# Reshaping a minibinder against mannosylfructose-phosphate synthase

The binder covers a mostly helical surface of mannosylfructose-phosphate synthase from Bacillota, where a patch of leucines and aromatic rings is bordered by lysines and an arginine. The binder itself has 64 residues and three helices.

Target sequence: MIKVMHYISKMNRGGQETFIMNLYRNIDRDKVQFEFLCTEPGIGDYDAEIKELGGKIFHIDLNCIKGKIKQLDNARRLYKYLKKRTQEIQVFHIHTQHAMEAFFSSLAAKLAGVKVVIVHSHNTSSLFHVKAHKIFKYLLNVMPIERFACSEAAGKWMFGNHKFRIINNGIDVDKFKFEQSVRKKIREKMGWKDNYIIGHVGRFNAQKNHQFLIEIFNEVKNYIPEAKLILVGTGELQENIRKHVEKLKLEDKVEFLGMREDVNRLYQGMDIMCFPSLFEGLPVVLVEAQESGLSCVISETITKEIDITKLLYRVSLESDSKVWCNKICELKKYMLDRSDMTTDIRNSGYDMKEEAKEIQKIYREKVSSNDK

Starting binder: MDDDDAFEKFLELFLENLKKFFKKKNLEDFLKNDGSEENERFAREFMRKVMRRFGDFSDDDFFR

Backbone model:
């Protein structure tokens, strides 16, 4: 039995958390079992499912000292915790977008005696402390760590010119496959029969850029009166975005759906997705949307590695919301066909059943190499 | 010295050496040279220096 401890803020519905859960559902849990060490308190969206799969969730208290560099104190606390756990866990798998956190957490784990330490890059930028990231990237990459990234761009961000392994953000392909009968049912259930549905799936944070999405939609409604904007997810900026919708008097055209278990059906009810993120590592949502045959208008900054199909259309974030609106209107005219994308998704390596076998093999190999 | 005290002393030495290395001018030069072998060498030398001054943690296992 290989126990892998995932180090993460909280298991809420987000891109990296969805990847971890897709993996967890598809590993042989008789041979590899997951534990989670969460740096934020409270119950995460995936916690109940984790427990059903036999996983354990632990919390580490990291936020106690004002006026000091939190990363050093967090490293102390993590070291003490892991020192007590080092005989129980074989792999410490760190999920982060910032090299400073990656450095101090990997340092704490290695010095505590954890044999296999993985740093997994899920993003191509950070909202904060970019200069600190650029410095600590070099210190991180001296460490004896395993380097995983969801894309070449995400690997470059965290590891620079150092060798790393691409771990594709695989999905449950069969779950997201487009079926016309599913589209008809979900549109009827949601009352979308006569609407043009513009969708977004993602956490309400600054990275996902919902405020600009609302501005784009405010333009779109003038040209597509039957348009509705569907927002799936929760997050810290949700109330700010709700107030913005109210300010623009869009309440009857914008639906806040919260967390959903049926996102696979919701994609099929959508006509287009608009995804103006400031930066992304490799968004699982766009893999899911492509398997569902759903055209997406996305930020130019998102890595072209995500272009598994021809369904992704880029616009610059420096462009006016009217430019984004024009692209949406242009795509509506062409009545895009919802083709079966399963072969494209599998051939590009995004079937999580196959990805899970490879990742499980890597865990086993790295643990065996360190059993000297 | 127990492992907890040793780790805390390591962090103090690490921070002290990091502050000395990244005085304003050195930091600006480091950021301008992003991607260079010079920055990689500095990082390796910095970490080896800090780990050697802290001999209770064997660097043979750390740098494997």
């Amino acid at each position: 039995m290989i126990k892998v401890m995932h180090y993460i803020s909280k298991m809420n519905r987000g891109g990296q958390e969805t990847f971890i859960m897709n993996l967890y559902r598809n590993i042989d849990r008789d041979k590899v079992q997951f534990e989670f060490l969460c740096t934020e308190p409270g119950i995460g969206d995936y916690d109940a499912e984790i427990k059903e799969l036999g996983g354990k969730i632990f919390h580490i208290d990291l936020n106690c000292i004002k006026g000091k560099i939190k990363q050093l104190d967090n490293a102390r606390r993590l070291y003490k915790y892991l020192k007590k756990r080092t005989q129980e866990i074989q792999v410490f798998h760190i999920h982060t977008q910032h090299a400073m956190e990656a450095f101090f957490s990997s340092l704490a784990a290695k010095l505590a005696g954890v044999k296999v330490v993985i740093v997994h890059s899920h993003n191509t930028s950070s909202l904060f402390h970019v200069k600190a990231h650029k410095i600590f990237k070099y210190l991180l990459n001296v460490m004896p760590i395993e380097r995983f990234a969801c894309s070449e761009a995400a690997g470059k961000w965290m590891f620079g010119n150092h060798k790393f392994r691409i771990i594709n953000n695989g999905i449950d392909v069969d779950k997201f496959k487009f079926e016309q009968s599913v589209r008809k049912k979900i549109r009827e259930k949601m009352g979308w029969k006569d609407n043009y549905i513009i969708g977004h799936v993602g956490r309400f944070n600054a990275q996902k850029n919902h405020q600009f999405l609302i501005e784009i939609f405010n333009e779109v409604k003038n040209y597509i009166p039957e348009a509705k904007l569907i927002l799936v997810g929760t997050g810290e900026l949700q109330e700010n975005i709700r107030k913005h919708v109210e300010k623009l008097k869009l309440e009857d055209k914008v639906e806040f759906l919260g967390m959903r278990e049926d996102v696979n059906r919701l994609y099929q009810g959508m006509d287009i997705m608009c995804f103006p993120s400031l930066f992304e590592g490799l968004p699982v949502v766009l893999v899911e949307a492509q398997e569902s045959g759903l055209s997406c208008v996305i930020s130019e900054t998102i890595t072209k590695e995500i272009d598994i199909t021809k369904l992704l259309y880029r616009v610059s974030l420096e462009s006016d919301s009217k430019v984004w609106c024009n692209k949406i209107c242009e795509l509506k005219k062409y009545m895009l066909d919802r083709s079966d994308m399963t072969t494209d998704i599998r051939n590009s390596g995004y079937d999580m059943k196959e990805e899970a076998k490879e990742i499980q093999k890597i865990y086993r190999e790295k643990v065996s190499s360190n059993d000297k | 010295m127990d492992d907890d005290d040793a780790f805390e002393k390591f962090l103090e030495l690490f921070l002290e050496n990091l502050k000395k290395f990244f005085k304003k001018k050195n930091l600006e030069d480091f950021l301008k040279n992003d991607g260079s072998e010079e920055n990689e060498r500095f990082a390796r030398e910095f970490m080896r220096k800090v780990m050697r001054r802290f001999g209770d943690f064997s660097d043979d296992d750390f740098f494997r």

All structures and outcomes here are computed, and none has been confirmed by experiment. Each round applies substitutions to the running best, initially the starting binder. Target residues are always labelled as such; all others belong to the binder.

## Round 1

Basically, L to F at position 18 with D to E at position 29 pushes predicted binding upward. In helix 1, L18 only grazes target F136 and L139, whereas F18 rests against target I135 and F136. Position 29 makes no lasting contact either way, so the larger ring is the likelier cause, though it is not tested alone. Both substitutions carry forward.

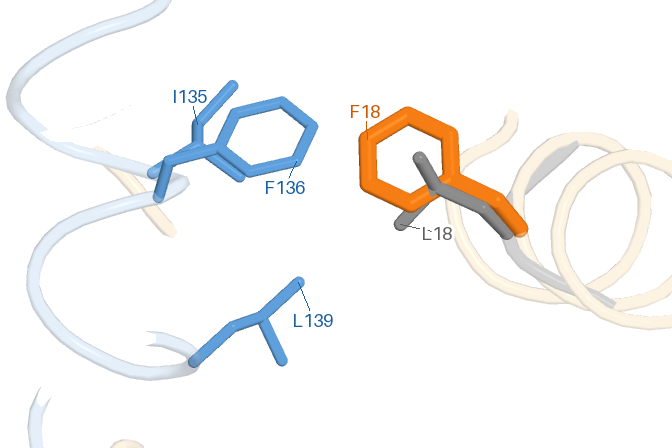
L to F at position 18, with the old side chain gray, the new one orange, and target I135, F136 and L139 blue. Only one of the repeated predictions is pictured each time, with dashes for its possible hydrogen bonds; the text goes by what most predictions agree on, which may be fewer bonds.

## Round 2

The affinity prediction for A to M at position 43 with F to W at position 63 is a steep decline from the running best. In helix 3, M43 keeps alanine's contact with target Y138 and adds target L139. W63 moves from target V142 to target M143 and P144, while E40 loses its hydrogen bond to target H162. The pair is discarded.

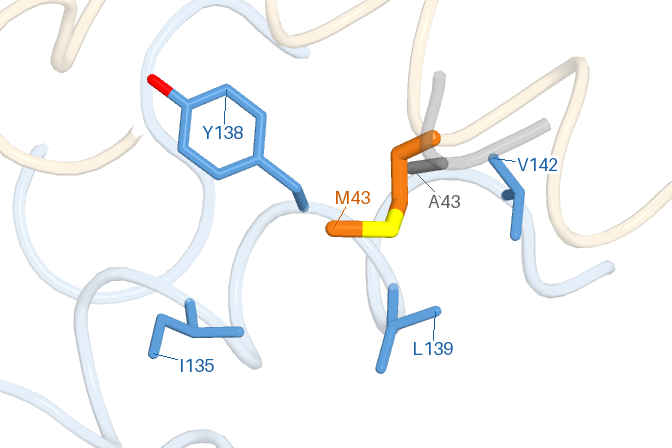
A to M at position 43, with target I135, Y138, L139 and V142.

## Round 3

Versus the running best, F to W at position 63 alone is predicted to bind about equally well. Either ring lies against target V142. This points to methionine as the main problem in round 2. F63 stays.

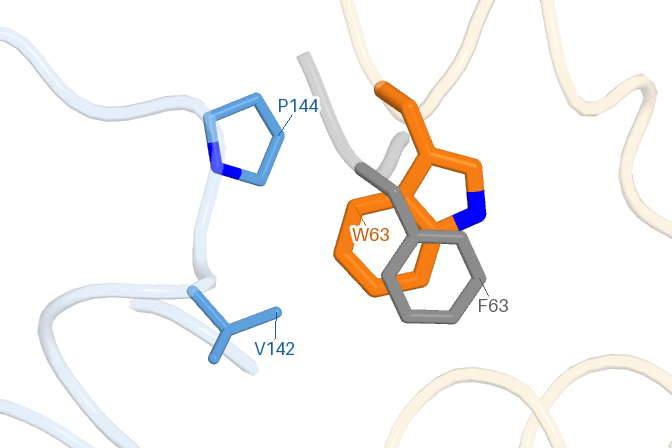
F to W at position 63, with target V142 and P144.

## Round 4

Take D to E at position 4, N to K at 33, E to Y at 40 and M to F at 51: in a word, the prediction is better. E4 gains a salt bridge to target K80, and F51 settles against target L111, which methionine only brushes. Y40 keeps contact with target Y138 but trades target H162 for target N141 and N161, hydrogen bonding to the latter's backbone.

Position 33 remains peripheral, and F30 loses target I135. No single substitution can claim the gain, and all four carry forward.

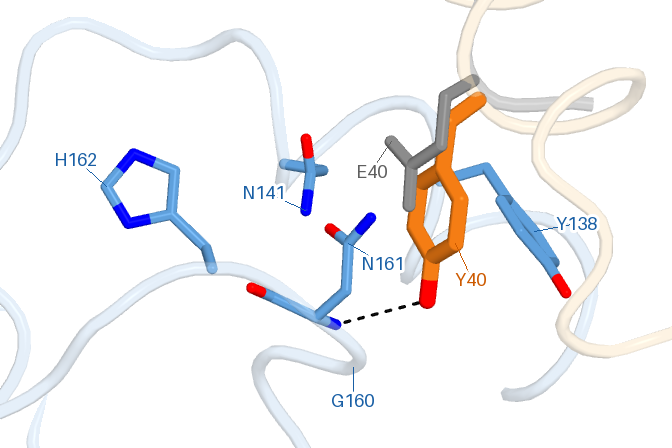
E to Y at position 40, with target Y138, N141, N161 and H162.

## Round 5

Basically, combining L to M at position 15, A to Q at 43, R to G at 44 and F to W at 63 pushes predicted binding sharply downward. Beforehand, L15 touches target L72, A43 meets target Y138, and R44 and F63 share target V142. The variant cannot be placed reliably and is dropped. Glutamine may crowd the interface, and glycine may loosen helix 3.

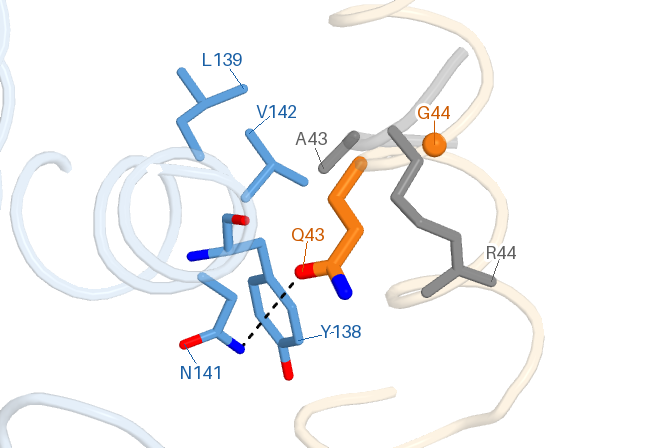
A to Q at position 43 and R to G at 44, with target Y138, L139, N141 and V142.

## Round 6

For F to I at position 7, L to M at 11, K to M at 33 and A to V at 43, predicted affinity falls far below the running best. F7 normally nestles among target A75, R76, Y79, A108 and L111. Isoleucine may underfill that site while valine crowds target Y138, but no trustworthy arrangement emerges to check this. None is kept.

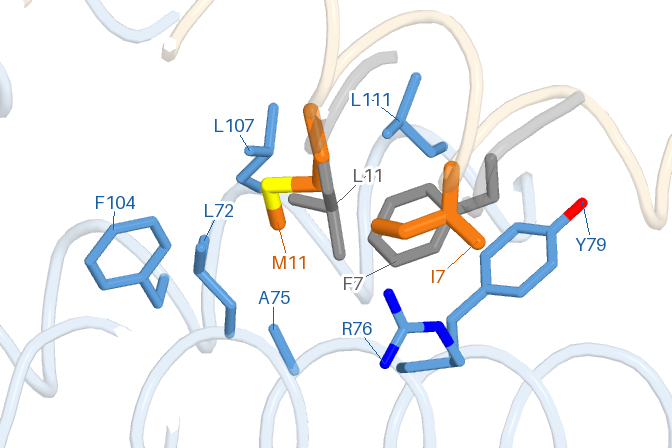
F to I at position 7 and L to M at 11, with target L72, R76, Y79 and L111.

## Round 7

Versus the running best, a variant with F to R at position 10, F to Q at 18, L to Q at 31 and E to H at 37 is predicted to bind far worse. Its placement is uncertain. Polar side chains plausibly suit neither F10's site on target L107 and L111 nor F18's around target I135 and F136. The set is rejected.

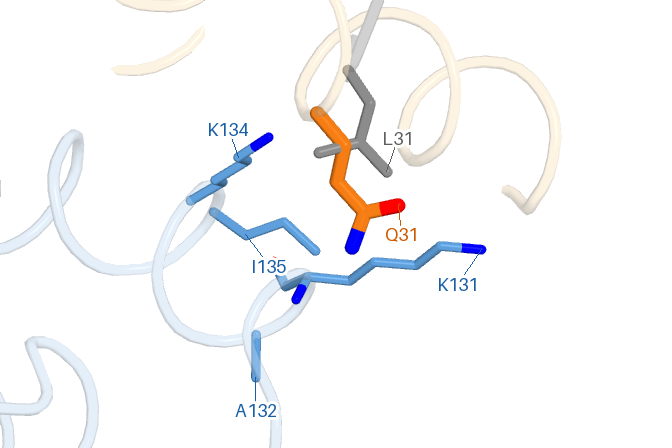
L to Q at position 31, overlaid on the earlier design's pose, with target K131, K134 and I135.

## Round 8

Summed up briefly, F to L at position 14 with F to Q at position 30 is predicted to be much worse. F14 spans target F103, F104 and L139, but leucine reaches only the first. Q30 largely gives up the ring's contact with target Y138. New hydrogen bonds from K33 and N39 to that tyrosine apparently cannot replace the aromatic packing, and both phenylalanines stay.

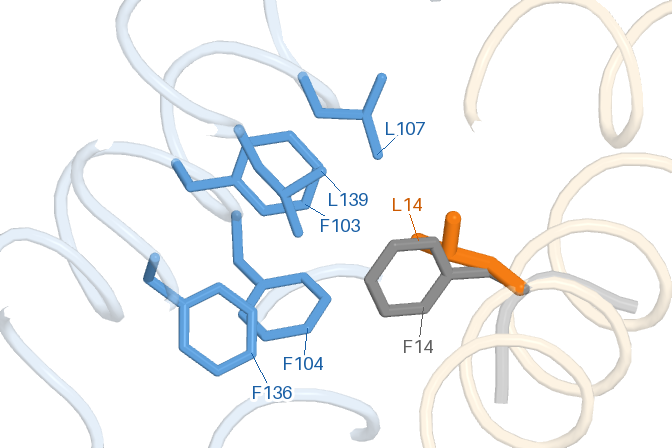
F to L at position 14, with target F103, F104 and L139.

## Round 9

Basically, A to L at position 43 pushes predicted binding far downward, and it does so alone. Alanine's methyl group sits against target Y138; with leucine, no dependable complex is found. Helix 3 probably lies too close to the target here for a larger side chain, which fits the methionine, glutamine and valine variants too. A43 stays.

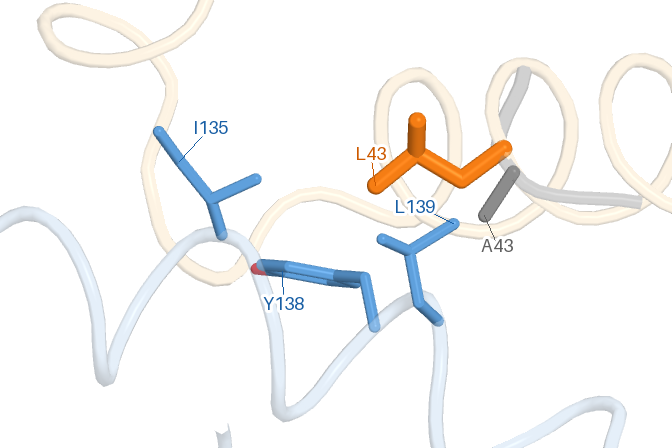
A to L at position 43, with target I135, Y138 and L139.

## Round 10

The affinity forecast for N to M at position 39 with F to V at position 46 is a large decline from the running best. N39 ordinarily leans on target Y138 and F46 on target L139, but the variant's contacts are unresolved. Valine is shorter and less suited to helices, a possible cause that this pair does not isolate. Neither is kept.

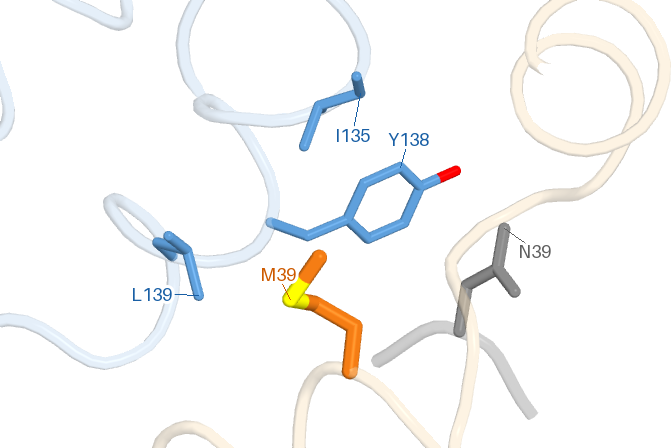
N to M at position 39, overlaid on the earlier design's pose, with target I135, Y138 and L139.

## Round 11

Versus the running best, M to Y at position 47 is predicted to bind worse. M47 reaches target F103, L139 and V142; tyrosine retains only the last, and F7 loses target A108. A flexible chain seems to fit this hydrophobic spot better than a rigid ring. M47 stays.

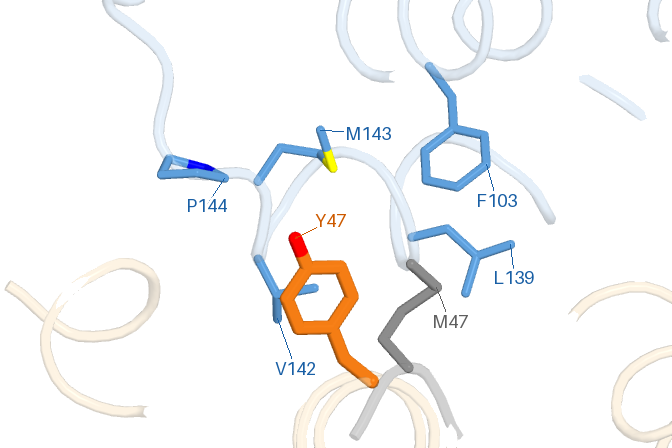
M to Y at position 47, with target F103, L139 and V142.

## Round 12

For D to E at position 34, A to M at 43, F to W at 63 and R to K at 64, the short verdict on predicted binding is much worse. E34 keeps the salt bridge to target K137 and adds one to target K134, but loses the hydrogen bond to target Y138. M43 and W63 add contacts, while position 64 stays unengaged. More contacts need not mean a better fit, and enlarging A43 is again the suspect. The set is dropped.

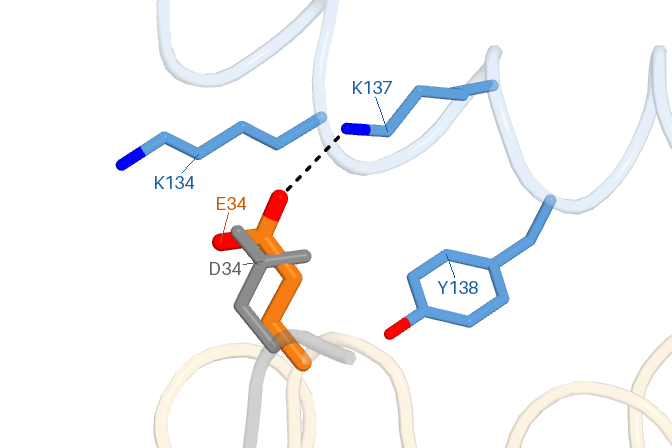
D to E at position 34, with target K134, K137 and Y138.

## Round 13

Basically, F to L at position 7, L to F at 11, G to W at 35 and R to V at 64 together push predicted binding steeply downward. The variant has no reliable placement and is discarded. Leucine may leave F7's site underfilled, and tryptophan may distort the loop where G35's backbone hydrogen bonds to target Y138.

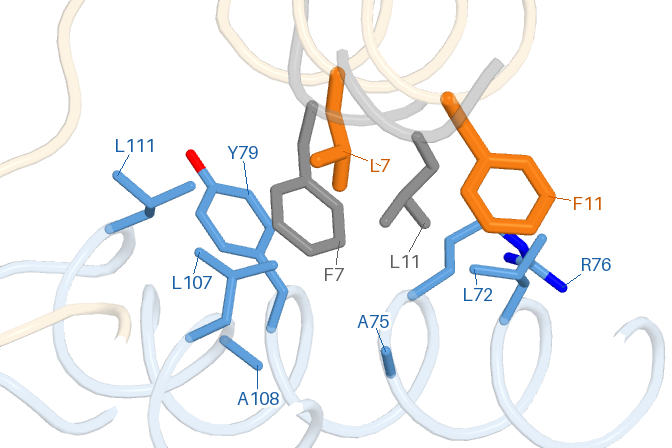
F to L at position 7 and L to F at 11, overlaid on the earlier design's pose, with target L72, R76, Y79 and L111.

## Round 14

Predicted affinity for L to E at position 15 shows no real departure from the running best. Both side chains touch target L72, suggesting an edge position where the charge can remain in water. L15 is retained.

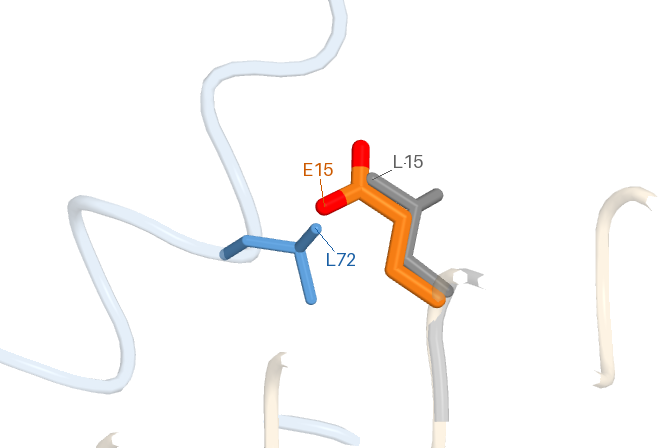
L to E at position 15, with target L72.

## Round 15

Versus the running best, D to G at position 56 is predicted to bind better. Neither residue holds a target contact, so direct packing does not explain the gain. However, D61 now meets target P144, perhaps because glycine lets the loop bend more freely. G56 carries forward.

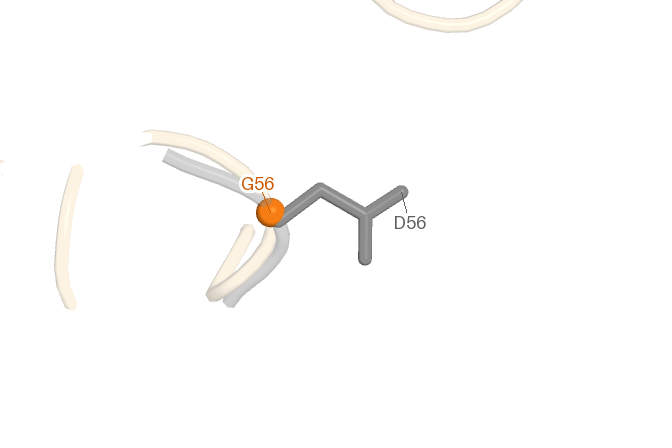
D to G at position 56, with no target residue near enough to draw.

## Round 16

Summing up D to Y at position 3, F to E at 30, Y to T at 40 and M to R at 47, the prediction is far worse. The new contacts cannot be established. Charges replace hydrophobic groups at 30 and 47, and threonine probably lacks Y40's reach to target N161; any of these could contribute. None is kept.

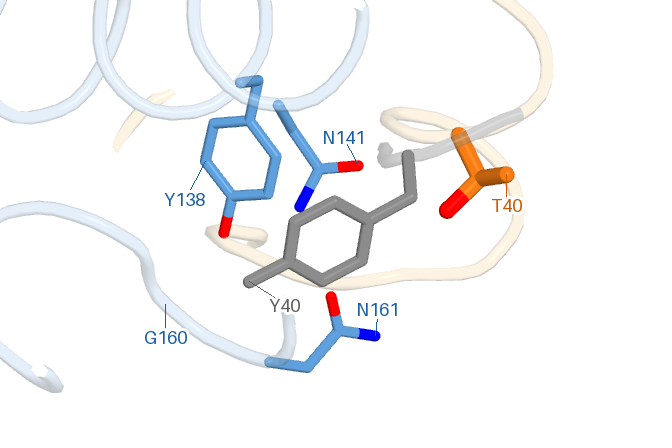
Y to T at position 40, overlaid on the earlier design's pose, with target Y138, N141 and N161.

## Round 17

Basically, F to M at position 7, L to E at 11, L to F at 15 and F to K at 63 push predicted binding far downward. M7 loses target A108 and L111, F15 leaves target L72, and K63 releases target V142. E11 exchanges contact with target F104 for a salt bridge to target R76. The lost hydrophobic packing appears to outweigh the new contacts, and the running best stands.

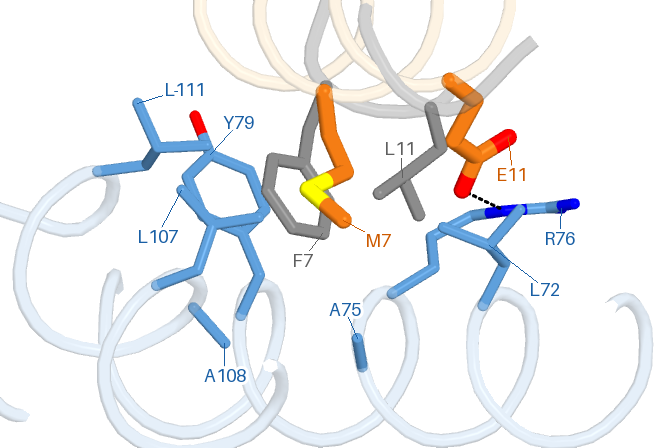
F to M at position 7 and L to E at 11, with target L72, R76, A108 and L111.

## The resulting design

The overall best is the design from round 15, predicted to bind far better than the start. It carries E4, F18, E29, K33, Y40, F51 and G56.

Final binder: MDDEDAFEKFLELFLENFKKFFKKKNLEEFLKKDGSEENYRFAREFMRKVFRRFGGFSDDDFFR

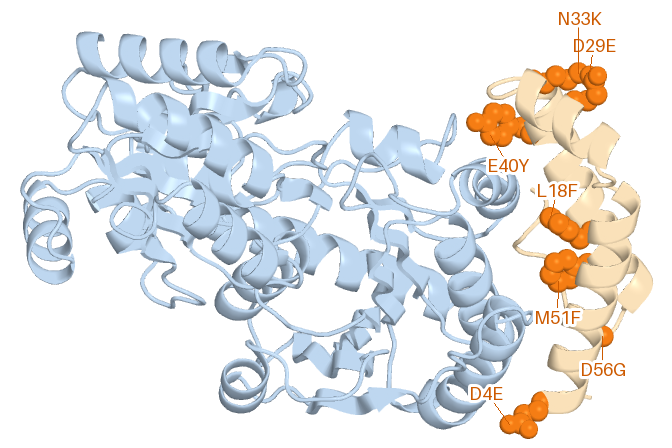
The final complex, with the target pale blue, the binder pale orange and side chains that differ from the start as orange spheres.

## What this target wants

The predictions favor broad hydrophobic coverage. Helix 1 supplies aromatic rings: F7 and F10 around target L111, F14 on target F103 and F104, and F18 on target I135 and F136. Helix 3 adds F46 and a flexible M47 on target L139, with F51 on target L111. Around target Y138, the favored arrangement combines F30, N39, Y40 and a small A43 with hydrogen bonds from D34 and G35.

At the rim, acidic E8 and D34 pair with target R76 and K137. The predictions also favor glycine at position 56, and tolerate glutamate at 15 or tryptophan at 63.

The clearest things to avoid are extra bulk at position 43 and tyrosine at 47. Shrinking the interface's aromatic residues or making them polar is also disfavored, although that evidence comes only from combined substitutions.